# Substitutions in a nanobody against an EndoU-like nuclease domain

The target is a Phage-Barnase-EndoU-ColicinE5/D-RelE like nuclease 2 domain-containing protein from the TACK group.

Target sequence: MPFVFETAAYDGKIIRLTETQWLHVVFFHPELEGEQKKMKEVLENPEIVVRGATEDTKICYKFYPSTPVASKYLAVVVKVLDREGFIVTSYFTEGVRRGEVLWRKTAS

Starting nanobody, numbered sequentially along the chain: QVQLVESGGGLVQAGGSLRLSCAASGSISSFYGSGWYRQAPGKQRELVAAINKKSQLMYADSVKGRFTLSRDNAKNTVYLQMNSLKPEDTAVYYCNVIYGGEYWGQGTQVTVSS

In silico complex, binder last:
């Protein structure tokens, strides 16, 4: 399965984006076309990470002052395994999902 | 929070029809997109039919001409009309809706017997 990209996330896990998952993102969130670099940045340096809809998913968030839409947070949803993971979806959003905080960037 | 209620699955003979419904409720006034996906045992979840916020439609090649996606905005409900069903259509069918994020249902089983 070819990958659009892979990167080492903030916690050292290798996270991959497949072509199938990329088509899903662009179809439902066409404003993300061409924003793969921001998706990598969110995985590498998120501001906050919360648990997703299931035990094995998490959502990484980062604020961007300039986006193609009104919403300024980029969310990247990841399904996690022991040492690796895959992007499920990504979208711009107005705020961080309520729930268990898994990781937060320290002020330094 | 948006809640999705999927219905309309079940057991049907090959050649038959089913209509799946995905009703969105909760803190939602309308949604910008929706789709149906399916997953058979041991296989990856695949797109079946979807509509995005630009009203563009997409169908998997395997269902074109047999399945029709439609939407009732007044009820915040998306339908999948499945005609000429085949045993290969057997899967759990999941809906999603797009509203400031993505929301997914729990799935409904469709079983097509020969």
């Amino acid at each position: 399965m070819p990958f659009v990209f892979e990167t080492a996330a903030y916690d050292g896990k290798i996270i991959r984006l497949t072509e199938t998952q990329w088509l899903h993102v662009v179809f439902f969130h066409p404003e993300l076309e061409g924003e793969q670099k921001k998706m990598k940045e969110v995985l590498e340096n998120p501001e906050i990470v919360v648990r997703g809809a299931t035990e094995d998913t998490k959502i990484c968030y980062k604020f961007y002052p300039s986006t193609p839409v009104a919403s300024k947070y980029l969310a990247v949803v990841v399904k996690v395994l022991d040492r690796e993971g895959f992007i499920v979806t990504s979208y711009f959003t107005e705020g961080v999902r309520r729930g268990e905080v898994l990781w937060r960037k320290t002020a330094s | 929070q948006v809640q999705l209620v999927e219905s309309g699955g079940g057991l049907v003979q090959a050649g038959g029809s089913l209509r799946l419904s995905c009703a969105a409720s909760g803190s939602i006034s309308s949604f910008y997109g929706s789709g149906w996906y399916r997953q058979a045992p041991g296989k990856q979840r695949e797109l079946v039919a979807a509509i995005n916020k630009k009203s563009q439609l997409m169908y998997a090649d395997s269902v074109k001409g047999r399945f029709t996606l439609s939407r009732d905005n007044a009820k915040n409900t998306v339908y999948l009309q499945m005609n000429s069903l085949k045993p290969e259509d057997t899967a759990v069918y999941y809906c999603n809706v797009i509203y400031g994020g993505e929301y997914w249902g729990q799935g409904t089983q469709v079983t097509v017997s020969s």

Every structure here, and every gain, loss or tie, is computed rather than measured.

## CDR3 and the target's histidines

The first variant combines I98D and E102V in CDR3 and is predicted to bind better. Originally, the binder's Ile98 rests on target Phe28, while its Glu102 hydrogen-bonds to target His24, His29 and Thr89. Now Asp98 takes over those bonds, and Val102 lies against the target's strand residues Val88 and Thr89. The carboxylate has in effect changed position, leaving a hydrophobic side chain beside the strand.

The pose shifts too. Binder Tyr32 reaches target His29, and the backbone of binder Gly100 bonds to target Tyr91, while binder Lys53 loses target Pro30 and Glu31. Both substitutions enter the baseline, the best design so far.

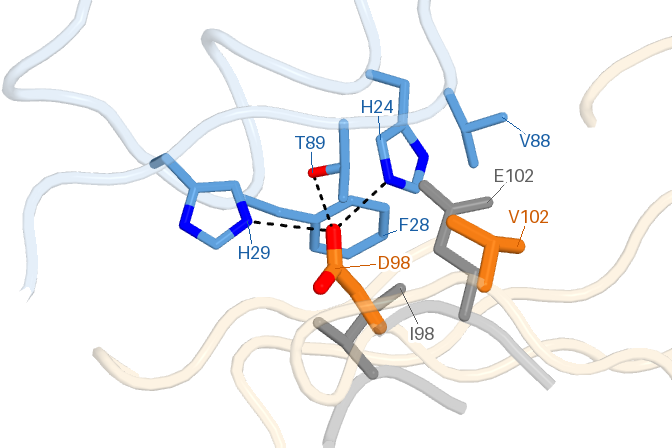
I98D and E102V near target His24, His29 and Thr89, with the old binder laid onto the new pose, old side chains gray, new ones orange and target residues blue. Each close-up shows one of several predicted models, with close polar atoms joined by dashes; the discussion ignores those that don't recur across predictions.

Pairing S34V in CDR1 with M58R in CDR2 is predicted to weaken binding. Position 34 only grazes target Phe28 as either residue, and Arg58 lies on target Phe27 as methionine does. A charge may suit this hydrophobic helix surface less well, though the contacts do not show which substitution is responsible. The baseline stays.

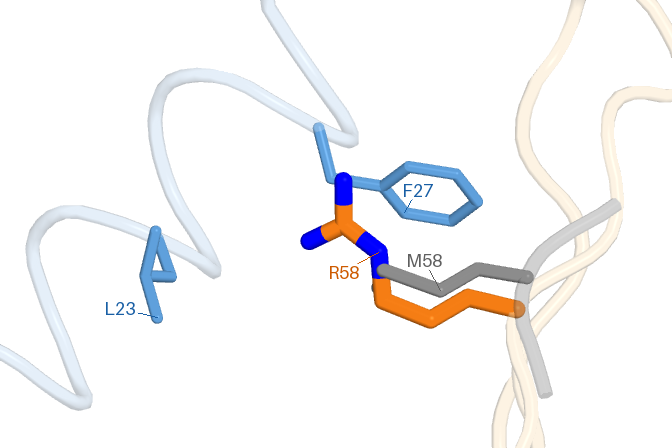
M58R beside target Leu23 and Phe27.

D98G on its own is predicted to be very harmful, leaving no reliable pose. Glycine has no side chain to bond with target His24, His29 and Thr89 or to lean on Phe28. This suggests that the aspartate anchors the interface, and it is retained.

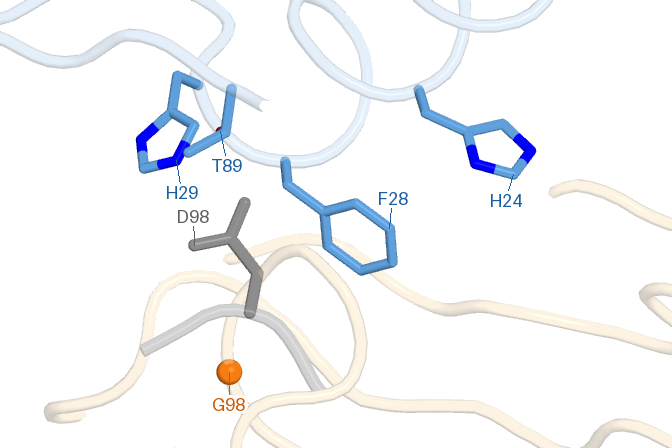
D98G with target His24, Phe28, His29 and Thr89.

A variant with Y32G and S34L in CDR1 and D98E and G100K in CDR3 underperforms badly in silico and cannot be placed with confidence. It removes the ring that touches target His29, lengthens the anchor, and adds bulk near target Phe28 and Tyr91. Any of these could contribute, and none is kept.

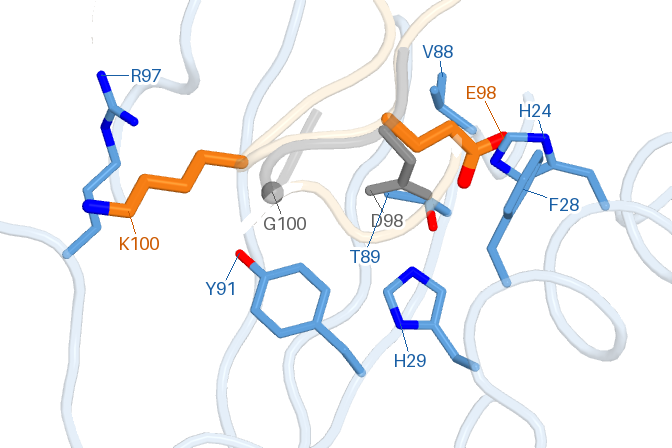
D98E and G100K laid onto the earlier pose, near target His24, His29, Thr89 and Tyr91.

With M58W and G100L, the nanobody is predicted to bind worse. Trp58 still covers target Phe27, and framework Gln44 picks up target Met1. Leu100, however, makes a side-chain contact with target Tyr91 in place of glycine's backbone hydrogen bond. Losing that bond, or accommodating the large indole at 58, may outweigh the added packing, and the pair is dropped.

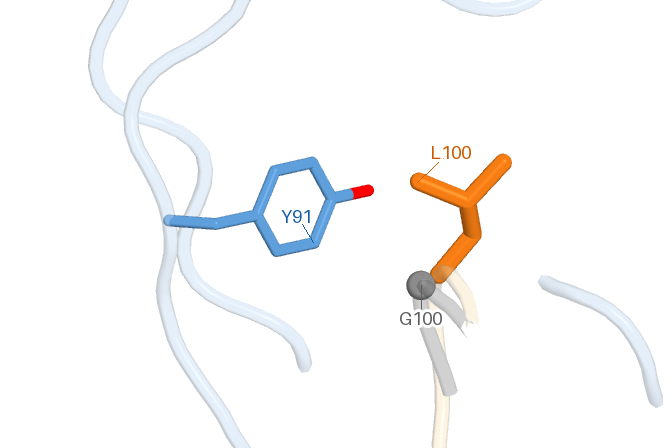
G100L beside target Tyr91.

Combining N52Y in CDR2 with D98Y, G100F and Y103K in CDR3 is predicted to weaken binding severely. No dependable pose emerges. Aromatic rings replace Asn52, which bonds to the backbone of target Phe27, as well as the Asp98 anchor and the flexible Gly100. The binder also gives up the Tyr103 ring next to target Ala53. The effects cannot be separated, and the baseline stands.

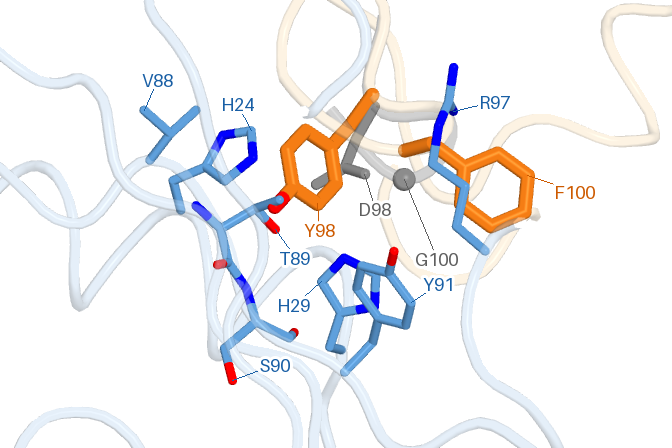
D98Y and G100F laid onto the earlier pose, near target His24, His29, Thr89 and Tyr91.

## CDR3 and the surface around target Arg97

The single CDR3 substitution G101E outperforms the baseline in silico. Glycine here scarcely reaches target Thr89. Glutamate extends along target Gly52, Ala53 and Ile59, hydrogen-bonds to Thr57 and the Ala53 backbone, and forms a salt bridge with Arg97. The likely benefit is that an almost unused position now offers a carboxylate to nearby donors and a positive charge. Glu101 joins the baseline.

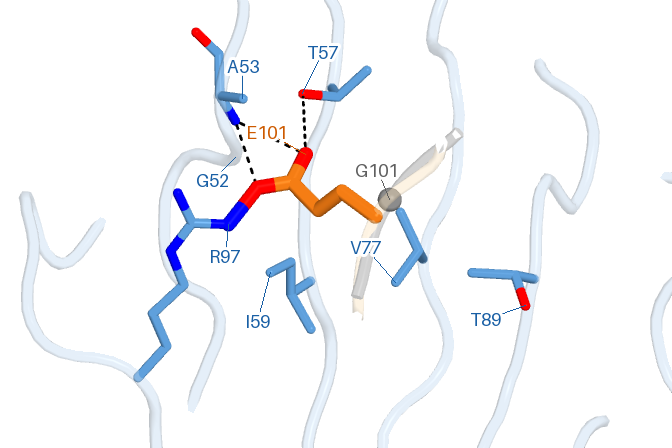
G101E among target Gly52, Ala53, Thr57, Ile59 and Arg97.

## Around the target helix bearing Phe27 and Phe28

In CDR2, Q56S is predicted to be harmless, with no clear gain. Glutamine and serine both touch target Phe27, so the longer side chain seems to add little. The baseline keeps Gln56.

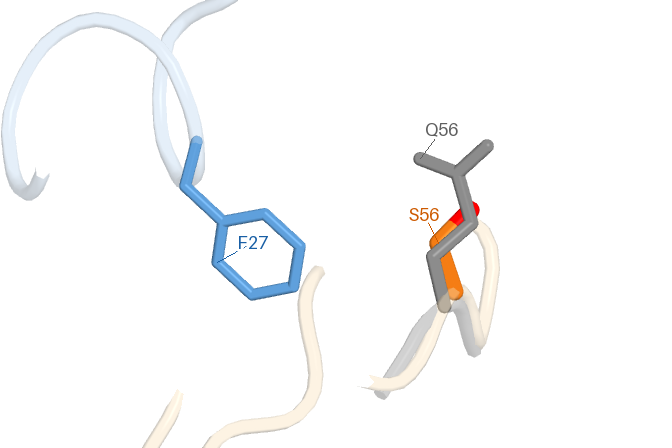
Q56S beside target Phe27.

S34V together with D98E is predicted to be harmful. Glu98 keeps the aspartate's bonds to target His24, His29 and Thr89, and Val34 remains marginal at Phe28. Framework Tyr37 gains a bond to target His24, while binder Met58 loses a contact it has in the baseline with target Leu23. Glutamate's extra methylene may nudge the binder out of its preferred position, although the substitution is not tested alone. Neither change is adopted.

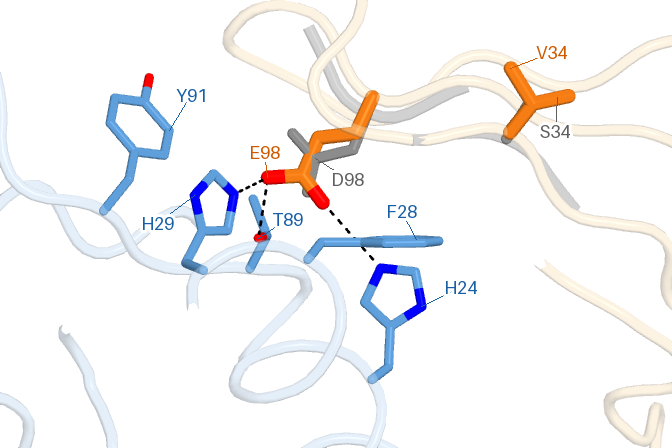
D98E and S34V near target His24, Phe28, His29 and Thr89.

The variant carrying S34Y and the CDR2 substitution L57V underperforms in silico and is set aside. Before and after, these positions only brush target Phe28 and Phe27, respectively, so the added ring brings no real packing. Binder Met58 again slips off target Leu23, which may account for part of the loss.

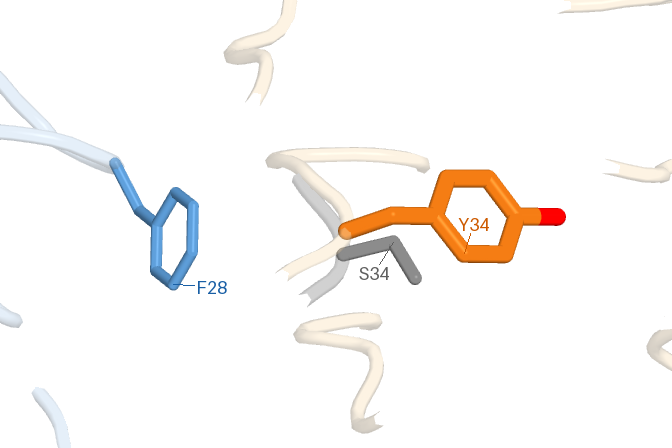
S34Y near target Phe28.

Introducing G33R, S34V, L57K and D98L at once is predicted to make binding far worse, with no trustworthy pose. Long, positive side chains arrive at 33 and 57, on the fringes of target Phe28 and Phe27. Leucine at 98 cannot hydrogen-bond to the target histidines, and unlike the starting design with Ile98, this variant has no Glu102 to do so. That loss could be sufficient, and the baseline is unchanged.

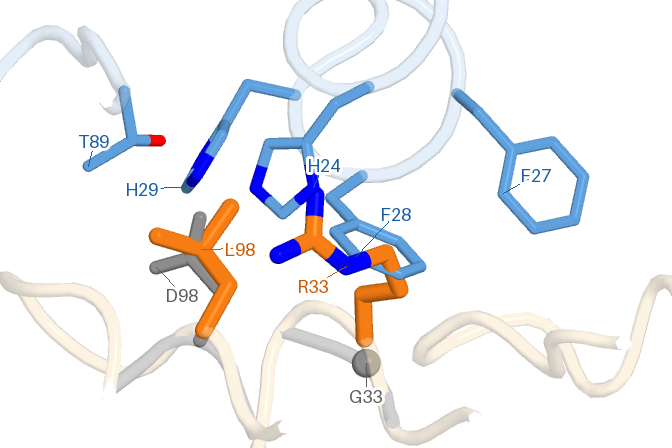
D98L and G33R laid onto the earlier pose, near target His24, Phe27, Phe28, His29 and Thr89.

A50L in CDR2 with D98K is also predicted to be very harmful, and the binder's placement becomes uncertain. Ala50 fits against target Phe27 and Phe28, where leucine may be too large. Lysine puts a long, positive donor where a short, negative acceptor meets the histidines. Both are rejected.

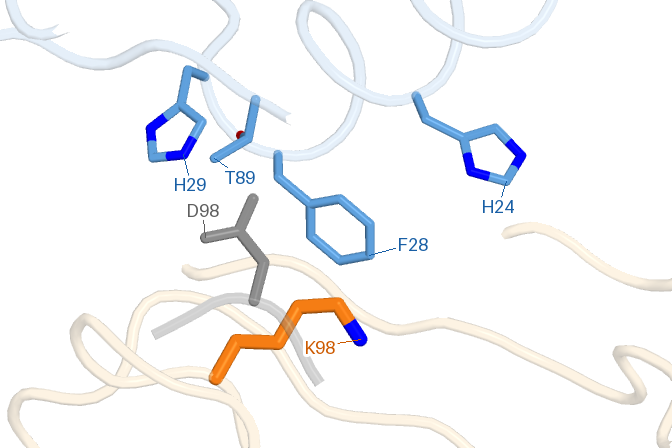
D98K with target His24, Phe28, His29 and Thr89.

Tested alone, N52Y is predicted to weaken binding sharply, and no convincing complex forms. The binder's Asn52 nestles against target Phe27 and Phe28 while bonding to the Phe27 backbone. Tyrosine probably neither fits that space nor reproduces the bond, so asparagine stays.

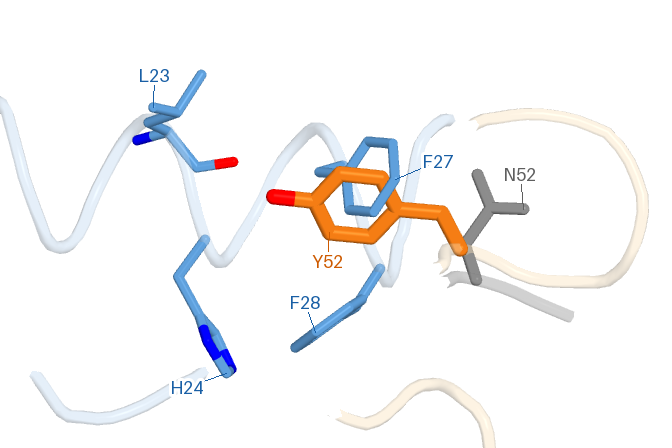
N52Y laid onto the earlier pose, near target Leu23, His24, Phe27 and Phe28.

N52W likewise falls far below the baseline in silico, again without a reliable pose, and is discarded. Tryptophan is bulkier still and also lacks the compact amide. An aromatic patch on the target evidently need not favor an aromatic partner at every position.

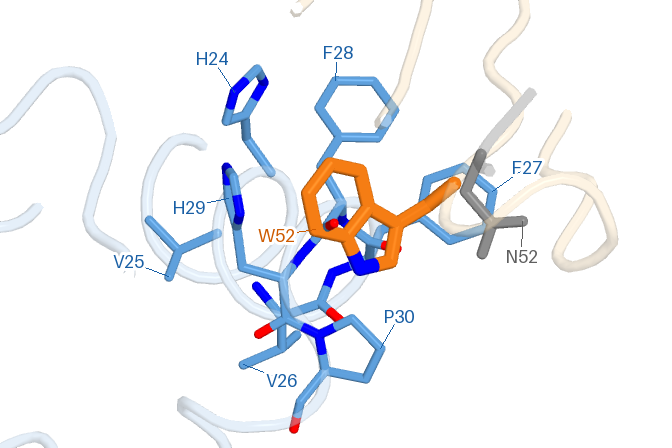
N52W laid onto the earlier pose, beside target residues His24 through Pro30.

A variant combining S34V, Q56S, M58F and, in CDR3, Y99D is predicted to strengthen binding. Phe58 takes methionine's place on target Leu23 and Phe27. Ser56 now only skims Phe27, Val34 stays at the edge of Phe28, and position 99 has no lasting target contact as either residue. Elsewhere, framework Leu47 meets target Leu23, Tyr37 bonds to target His24, and Asp98 packs more closely with that histidine. Binder Glu101 loses target Thr57 and Ile59 but keeps its salt bridge.

Phenylalanine is a plausible contributor, being hydrophobic, unlike arginine, and smaller than tryptophan. No variant isolates it, however, and Asp99 could act indirectly. All four substitutions pass into the baseline.

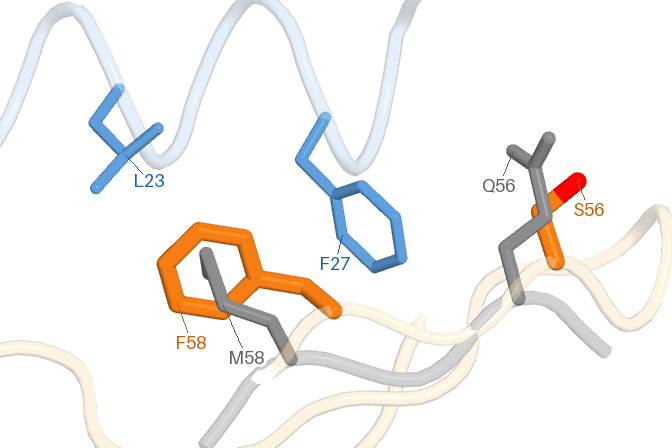
M58F and Q56S beside target Leu23 and Phe27.

## CDR1 and CDR2 positions facing away from the contacts

S30N in CDR1 with K53R in CDR2 leaves predicted binding about the same. Neither position engages the target consistently, before or after, so these conservative polar swaps have little to act on. They are not carried forward.

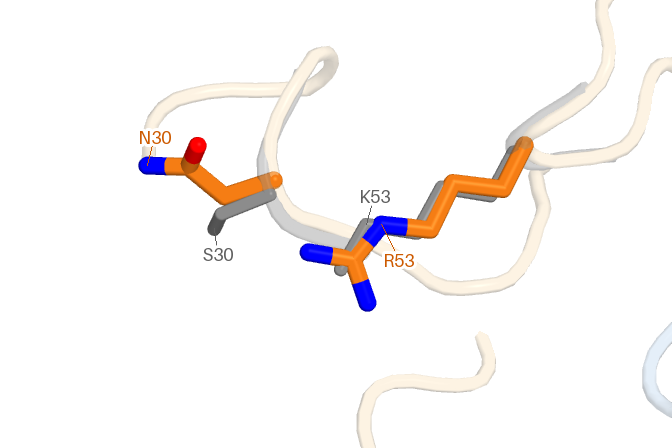
S30N and K53R, with no target residue close enough to draw.

The CDR1 pair I28L and F31V is predicted to be neutral and is also left out. Both exchange one hydrophobic side chain for another at positions without a stable target contact.

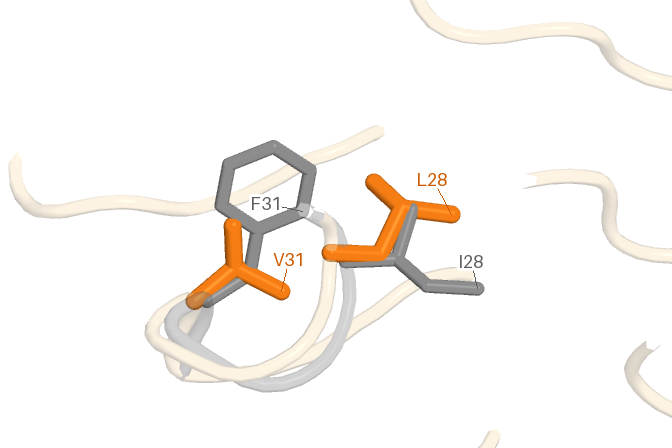
I28L and F31V, with no target residue near enough to show.

## The interface as a whole

The best design carries S34V, Q56S, M58F, I98D, Y99D, G101E and E102V. It is predicted to bind far better than the starting nanobody, with a confidently modelled interface.

Its sequence is: QVQLVESGGGLVQAGGSLRLSCAASGSISSFYGVGWYRQAPGKQRELVAAINKKSSLFYADSVKGRFTLSRDNAKNTVYLQMNSLKPEDTAVYYCNVDDGEVYWGQGTQVTVSS

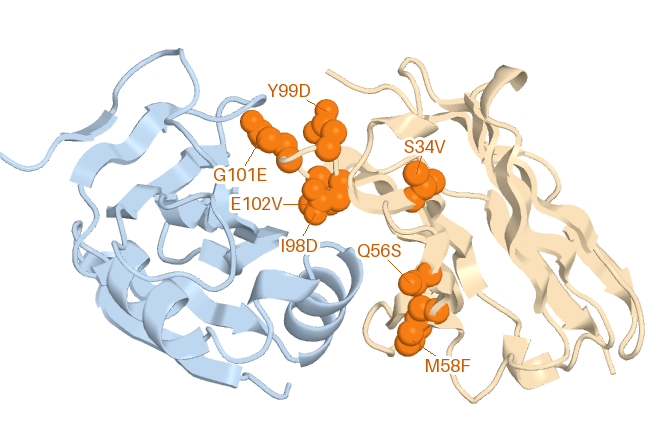
The whole final complex, with the target pale blue, the binder pale orange and side chains that differ from the start as orange spheres.

The predictions favor a short carboxylate at binder position 98, bonded to target His24, His29 and Thr89. Removing it is very costly, and every variant that replaces it fares worse, even with glutamate. Further along CDR3, they favor glutamate at 101 facing target Arg97 and the Ala53 backbone. The best design also keeps Gly100 for its backbone bond to target Tyr91 and hydrophobic Val102 against target Val88 and Thr89.

On the target helix, the clearest predicted preference is compact Asn52, bonded to the Phe27 backbone. Small Ala50 and hydrophobic Phe58 and Leu47 cover target Leu23, Phe27 and Phe28 between them, while binder Tyr32 and Tyr37 flank the histidines. The support for these residues comes from contacts and combined substitutions, so it is less direct.

The predictions argue against large rings at 52 and against losing the acid at 98, and more tentatively against bulk at 50 or 100 and arginine or tryptophan at 58. Binder positions 28, 30, 31, 53 and 56 appear to tolerate the changes tried but gain nothing clear from them alone or in pairs.